Interviewer: The target is the energy transducer TonB from Burkholderiales, possibly just one domain of it. Its sequence is: MEEEGTVSLRFLVGADGKVIQSEVEKSSGFKRLDEAARAGLSKCAFKPATVDGKPEQGWASMKYTWRLE

Designer: The site spans a helix, a strand, a nearby loop and both ends of the chain.

Interviewer: The binder is an antibody Fv, starting from: VH: EVQLVESGGGVVQPGGSLRLSCAASGFTFFIHNMHWVRQAPGKGLEWVSVIRALISTPYYADSVKGRFSISRDDSKNSLYLQMNSLRTEDTALYYCAKFPLELESDHSTFTHKDAVWGQGTTVTVSS VL: QSVLTQPPSASGTPGQRVTISCSGSSSNIGIYRVNWYQQLPGTAPKLLIYSNNNRPSGVPDRFSGSKSGTSASLAISGLQSEDEADYYCAAGDSNYAFVFGGGTKLTVL

The predicted pose of the binder on its target:
């Protein structure tokens, strides 16, 4: 059976849209896949949070589903 | 604009080799599994290979296992298929494709629910 | 022989509802999601339905998908002449990694 499952992550995203901190919130059931998703997806640029129209750091959630397809 | 563009097809004799390339643009390449799918003239679609996102684990159809090798270079947004020991039954139009990704995010602009196919590159194996 | 079985052809007249079946097994459709692809003559396939029953943006709601047990179905209501195409189901498979159906040529009469 191929390793599959949904990992829930949260990223602390800086005002510039870059990830400052990353955490696995809920495991996919496979630690190797969780770590690969956390490390790999932290390289993405995100839309930063805003306060009074100004970009600020804030937490963002992501669910990534590992499927072969 | 989201695109996949295949290249490297041609005419070879049985036992020969070809290397196909696929250039991706307009989407976040490295988070997607990438597929090769082929279609022999007048025939249906046949899945050939996939390489998983992030961990780059390859999988192959039984008909090509041991002869074909899929690889990716995320820094170049590129997918490759090395085809060795080619046979006449490998004659087909070869598509590069991404299939839908199941991703939910509250602060991203990823395009993840759609599929993208290239126009294909023709491989003819003829003696 | 395709692992997923589709009828080789289907037909209907404009305005009718047509269904295309996709029969699999417990190793594929029974546990994996089904996608459907439309292929117009001389073009690359286009995603029509993903994850059993979802339409990507730009696909009209007259296309619908369903899955029950080890079978899937594509329904096309309000049939139009531009729906004349080949249709493929696809799914993951625990034995063969990924499989396409053999395809169905839809003719609009």
């Amino acid at each position: 059976m191929e390793e599959e499952g949904t990992v829930s992550l949260r990223f602390l995203v800086g005002a510039d849209g870059k990830v400052i901190q990353s955490e696995v919130e809920k495991s996919s059931g496979f630690k190797r896949l969780d770590e690969a998703a956390r490390a790999g997806l932290s390289k993405c640029a995100f839309k930063p949070a805003t306060v009074d129209g100004k970009p600020e750091q804030g937490w963002a959630s992501m669910k990534y589903t590992w499927r072969l397809e | 604009e989201v695109q996949l563009v295949e290249s490297g097809g041609g005419v070879v004799q049985p036992g020969g080799s070809l290397r196909l390339s696929c250039a991706a643009s307009g989407f976040t390449f490295f988070i997607h599994n990438m597929h090769w799918v082929r279609q022999a003239p007048g025939k249906g679609l046949e899945w050939v290979s996939v390489i998983r996102a992030l961990i780059s684990t390859p999988y192959y159809a039984d008909s090509v296992k041991g002869r074909f090798s899929i690889s990716r270079d995320d820094s170049k947004n590129s997918l490759y298929l090395q085809m060795n020991s080619l046979r006449t039954e490998d004659t087909a139009l070869y598509y590069c494709a991404k299939f839908p990704l199941e991703l939910e995010s509250d602060h991203s602009t990823f395009t993840h629910k759609d599929a993208v196919w290239g126009q294909g590159t023709t491989v003819t194996v003829s003696s | 022989q395709s692992v997923l079985t589709q009828p080789p052809s289907a037909s209907g007249t404009p305005g009718q509802r047509v269904t295309i079946s996709c029969s699999g097994s417990s190793s594929n459709i029974g546990i994996y999601r089904v996608n459907w692809y439309q292929q117009l003559p001389g073009t690359a396939p286009k995603l029509l339905i993903y994850s059993n029953n979802n339409r990507p943006s730009g696909v009209p709601d007259r296309f619908s998908g369903s899955k029950s047990g080890t079978s899937a179905s594509l329904a096309i209501s309000g049939l139009q002449s531009e729906d004349e195409a080949d249709y493929y189901c696809a799914a993951g498979d625990s034995n063969y990694a990924f499989v396409f159906g053999g395809g169905t040529k839809l003719t609009v009469l």

Designer: Binder residues carry HC or LC, for heavy or light chain, and all others are the target's. Numbering is sequential along each chain. The structures, and every verdict on binding, are computed rather than measured.

Interviewer: HC Leu54 to Met: keep or toss, binding-wise?

Designer: Keep; predicted binding improves. In CDR-H2, leucine rests against Gly40, Tyr64 and Trp66, where helix meets strand. Methionine holds those contacts and also reaches Ala37, so its longer, flexible side chain probably fits this hydrophobic patch better. This variant becomes the parent sequence.

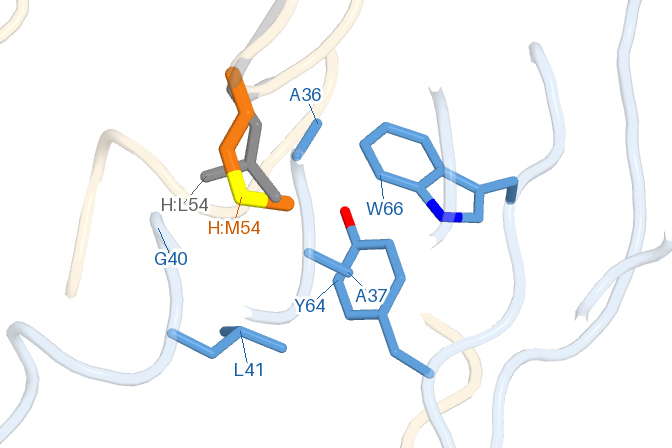
HC Leu54 to Met, with the old side chain gray, the new one orange, and target residues including Ala37, Gly40, Tyr64 and Trp66 blue. These views use one predicted model apiece and draw its polar contacts as dashes; the text goes by what most predictions agree on, which may be fewer bonds.

Interviewer: Gain, loss or no change from HC Thr57 to Lys with HC Tyr59 to Arg?

Designer: A predicted gain. In the same loop, tyrosine lay against Glu2 and Leu68, whereas arginine forms a salt bridge with Glu2. Position 57 goes from grazing Arg32 to grazing Glu2. Positive charge plausibly suits the acidic N-terminus, though neither substitution can take sole credit. Both carry forward.

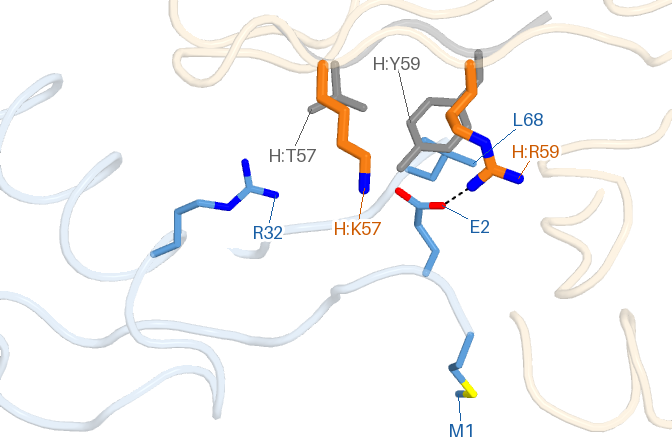
HC Thr57 to Lys and HC Tyr59 to Arg, with Glu2, Arg32 and Leu68.

Interviewer: Does HC Thr109 to Ile make this binder stickier to the target?

Designer: No, much less sticky in the prediction. This CDR-H3 threonine only brushes Ala45, Phe46 and Lys47. Isoleucine settles against Phe46 and Met62, but HC Glu102 loses its backbone pairing with Thr65 and its salt bridge to Arg67. The new packing may pull the loop out of place.

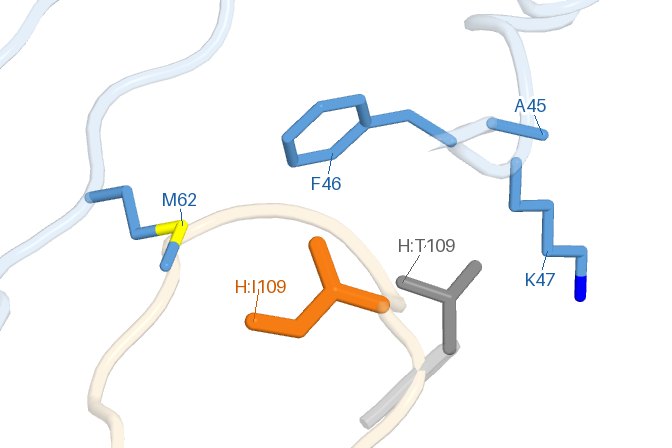
HC Thr109 to Ile, with Ala45, Phe46, Lys47 and Met62.

Interviewer: Does HC Asp106 to Thr, with LC Phe98 to Glu, favour binding or disfavour it?

Designer: The model strongly disfavours it. The aspartate hydrogen-bonded to the Ser61 backbone, and the phenylalanine lay against Glu69. The variant has no reliable placement, so its contacts are unknown. A negative charge beside Glu69 could be repulsive, but either substitution might be responsible.

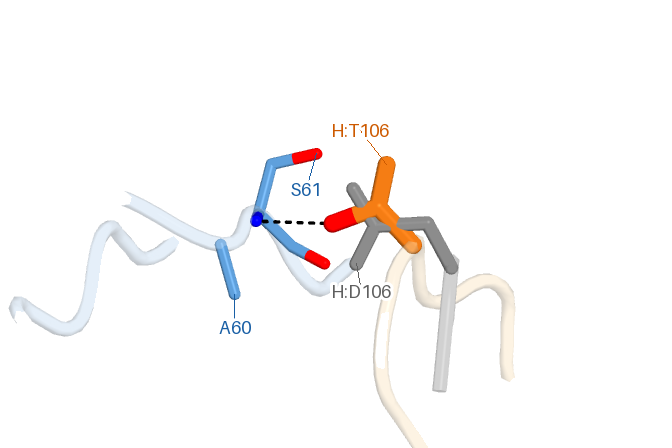
HC Asp106 to Thr, with Ala60 and Ser61.

Interviewer: Does HC Glu102 to Val render the binder less effective at binding?

Designer: Yes, it is predicted to be less effective. Valine preserves the backbone pairing and packing with Thr65, but gives up another hydrogen bond to that residue and the salt bridge to Arg67. The carboxylate seems to add something the backbone cannot supply.

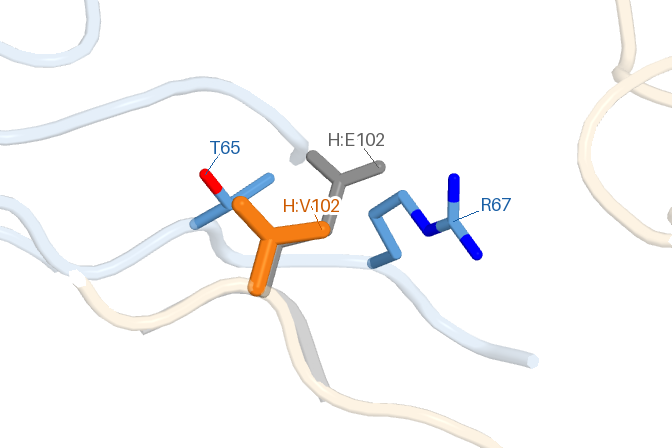
HC Glu102 to Val, with Thr65 and Arg67.

Interviewer: HC Arg59 back to Tyr, plus HC His107 to Trp: keep or toss?

Designer: Toss; computed binding worsens sharply. Tyrosine trades the Glu2 salt bridge for a hydrogen bond and packing on Glu2 and Leu68. Tryptophan, in CDR-H3, adds Phe46 to histidine's contacts with Lys47 and Ala60. The lost charge or the added bulk could be the cost.

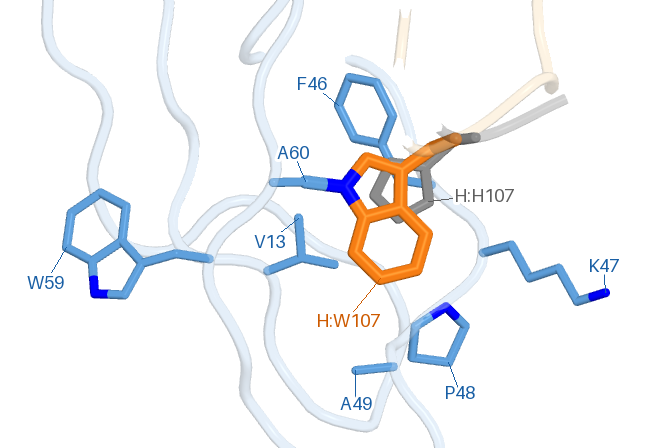
HC His107 to Trp, with Phe46, Lys47 and Ala60 among its neighbours.

Interviewer: Gain, loss or no change from HC Phe99 to Tyr, HC Ser108 to Thr and LC Gly92 to Leu together?

Designer: A gain, by the prediction. Tyrosine stays against Glu69. Threonine packs against Phe46, where serine just skimmed Lys47. In CDR-L3, leucine reaches Leu68, where glycine had no lasting contact. HC Asn33 and HC His35 also gain contacts with Glu69, while HC Val50 and HC Arg52 stop packing on Leu68. Added nonpolar contact may help, but the contributions cannot be separated. All three join the parent sequence.

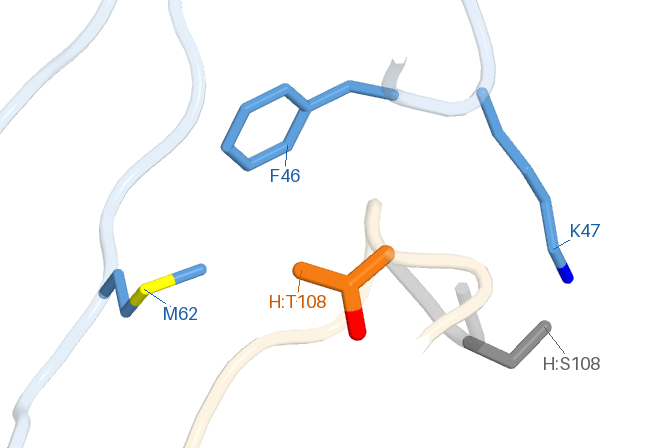
HC Ser108 to Thr, with Phe46, Lys47 and Met62.

Interviewer: Does HC His107 to Arg make the binder stickier?

Designer: No, about equally sticky as modelled. Arginine retains histidine's backbone pairing with Lys47 and contact with Ala60. It adds hydrogen bonds to the Lys47 and Trp59 backbones and lies along Pro48 and Ala49. Those extra contacts bring no evident benefit, so histidine stays.

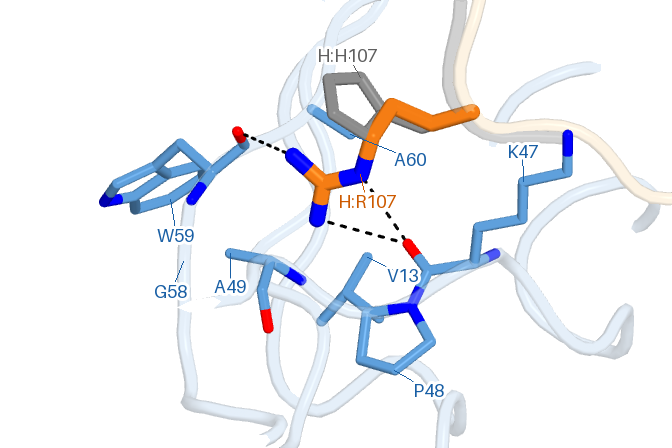
HC His107 to Arg, with Lys47, Pro48, Ala49, Trp59 and Ala60.

Interviewer: Does HC Leu101 to Met, with LC Arg33 to Gly, favour binding or disfavour it?

Designer: It disfavours predicted binding, heavily. The leucine packed against Tyr64. The CDR-L1 arginine formed salt bridges with Glu4 and Glu69, despite lying against the like-charged Arg67. Neither replacement keeps a stable contact, and HC Arg59 lets go of Leu68. Both losses could matter.

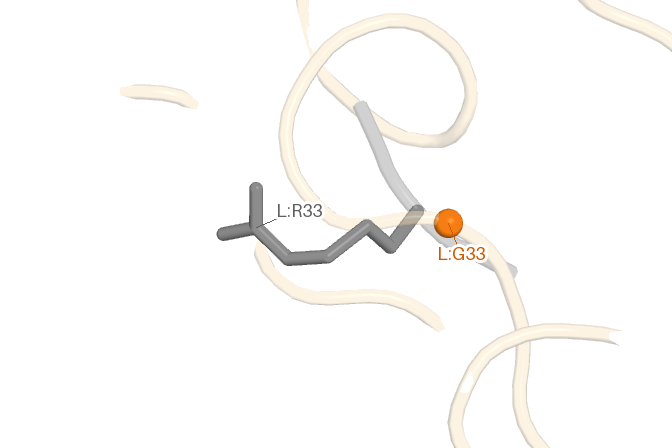
LC Arg33 to Gly, with the parent binder laid onto the variant's pose.

Interviewer: Does HC Phe110 to Tyr make the binder less effective?

Designer: No; it is expected to be about equally effective. At this CDR-H3 position, phenylalanine touches Leu41, Cys44 and Met62. Tyrosine keeps only Cys44, but HC Met54 picks up Leu41, which may compensate. The parent sequence is unchanged.

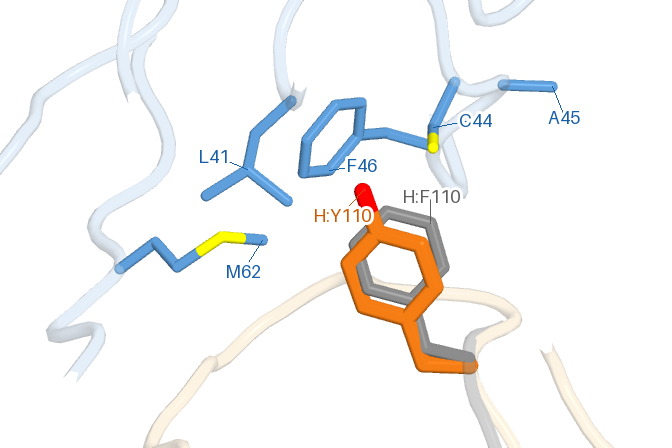
HC Phe110 to Tyr, with Leu41, Cys44 and Met62.

Interviewer: Keep or toss HC Ile55 to Trp, HC Thr108 to Trp and LC Arg33 to Ser?

Designer: Toss; modelled binding falls steeply. The first tryptophan packs against Arg32, Leu33 and Trp66, where isoleucine made only glancing contact. The second adds Cys44 and Met62 to Phe46. However, serine forfeits both of arginine's salt bridges, and the one that HC Lys57 makes with Glu2 in the parent goes too. Both variants lacking LC Arg33 fare badly, which suggests it matters, though neither changes it alone.

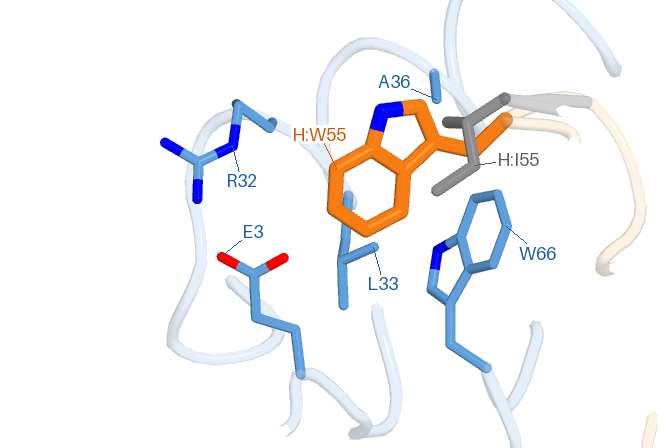
HC Ile55 to Trp, with Arg32, Leu33, Ala36 and Trp66.

Interviewer: Gain, loss or no change from HC Asn33 to Leu?

Designer: A large predicted loss. This CDR-H1 asparagine hydrogen-bonds to the backbones of Arg67 and Glu69, and the leucine variant cannot be placed with confidence. Leucine is similar in size but has no amide, so those bonds probably anchor the target's tail.

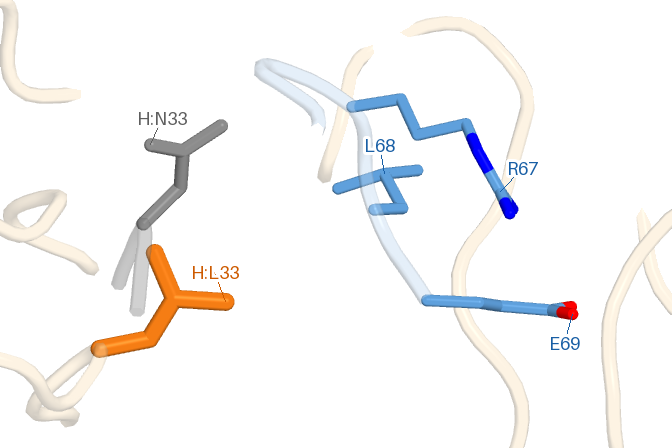
HC Asn33 to Leu, with Arg67, Leu68 and Glu69.

Interviewer: Is the binder stickier with HC His107 to Met?

Designer: No, its computed stickiness is about the same. Methionine drops the backbone pairing with Lys47, keeps Ala60, and adds hydrophobic contacts with Phe11, Phe46 and Met62. The position appears to accept quite different chemistry without rewarding it. Histidine remains.

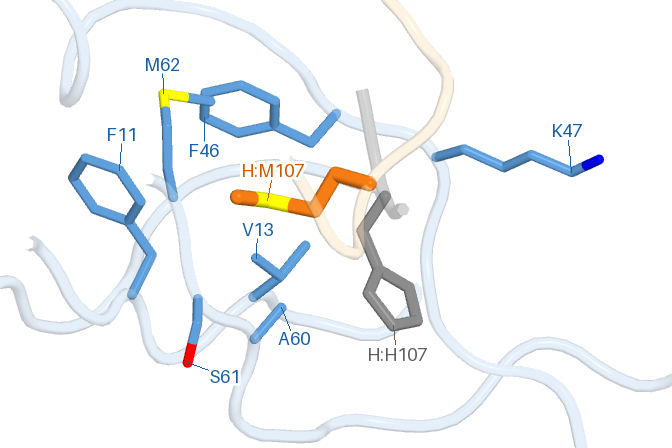
HC His107 to Met, with Phe11, Phe46, Lys47, Ala60 and Met62.

Interviewer: Does HC Glu104 to Asp favour binding or disfavour it?

Designer: The prediction strongly disfavours it. Glutamate pairs backbone to backbone with Lys63 and packs against it. Aspartate has the same charge but no persistent contact, and HC Glu102 also separates from Thr65. Being shorter and less inclined to form strands, aspartate may unsettle this stretch of CDR-H3.

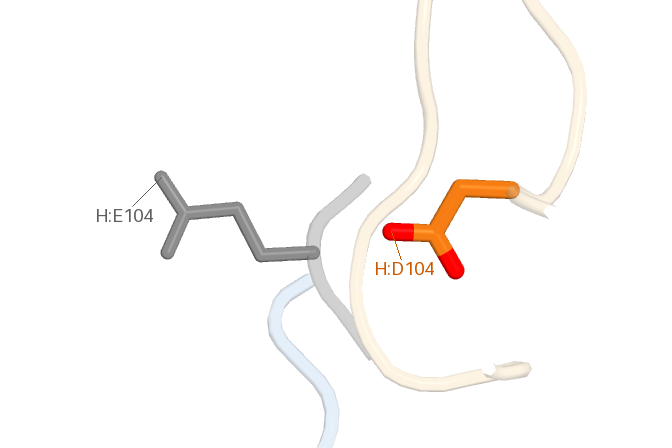
HC Glu104 to Asp, with the parent binder laid onto the variant's pose.

Interviewer: Do HC Tyr99 to Leu, HC Thr109 to Leu and LC Phe98 to Tyr render the binder less effective?

Designer: Yes, far less effective by computation. Both original aromatic rings lay against Glu69, and the threonine against Lys47. No trustworthy pose emerges, so contacts cannot explain the result. It echoes the earlier cost of a larger hydrophobic residue at HC position 109, but any of the three could contribute.

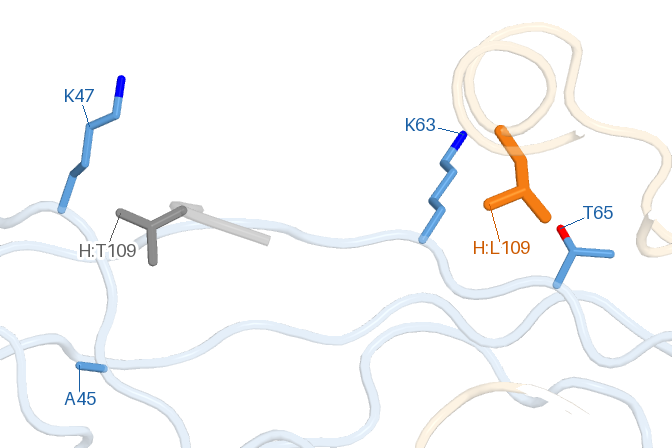
HC Thr109 to Leu, with the variant laid onto the parent's pose near Ala45, Lys47, Lys63 and Thr65.

Interviewer: Which design comes out best overall?

Designer: The one combining HC Met54, HC Lys57, HC Arg59, HC Tyr99, HC Thr108 and LC Leu92. It is predicted to bind far better than the starting design, with a confidently modelled interface. Its sequence is: VH: EVQLVESGGGVVQPGGSLRLSCAASGFTFFIHNMHWVRQAPGKGLEWVSVIRAMISKPRYADSVKGRFSISRDDSKNSLYLQMNSLRTEDTALYYCAKYPLELESDHTTFTHKDAVWGQGTTVTVSS VL: QSVLTQPPSASGTPGQRVTISCSGSSSNIGIYRVNWYQQLPGTAPKLLIYSNNNRPSGVPDRFSGSKSGTSASLAISGLQSEDEADYYCAALDSNYAFVFGGGTKLTVL

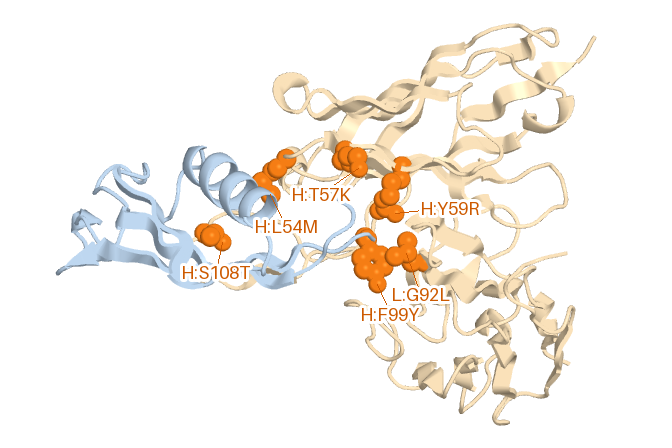
The final complex, with the target pale blue, the binder pale orange, and side chains that differ from the start as orange spheres.

Interviewer: So what does this target want from a binder?

Designer: The predictions favour a CDR-H3 paired along the target's strand, with HC Glu104 opposite Lys63 and HC Glu102 opposite Thr65, its charge reaching Arg67. They favour flexible, hydrophobic HC Met54 between helix and strand, and the amide of HC Asn33 on the tail's backbone. The best design also meets the acidic chain ends with positive charge, through HC Lys57, HC Arg59 and LC Arg33, and covers Leu68 and Glu69 with LC Leu92, HC Tyr99 and LC Phe98, although those positions only change in combinations.

There is latitude at HC position 107 for arginine or methionine, and at HC position 110 for tyrosine. The predictions argue against shortening HC Glu104, making HC Glu102 or HC Asn33 nonpolar, or putting a larger hydrophobic residue at HC position 109. Extra packing does not appear to repay the loss of strand pairing or salt bridges.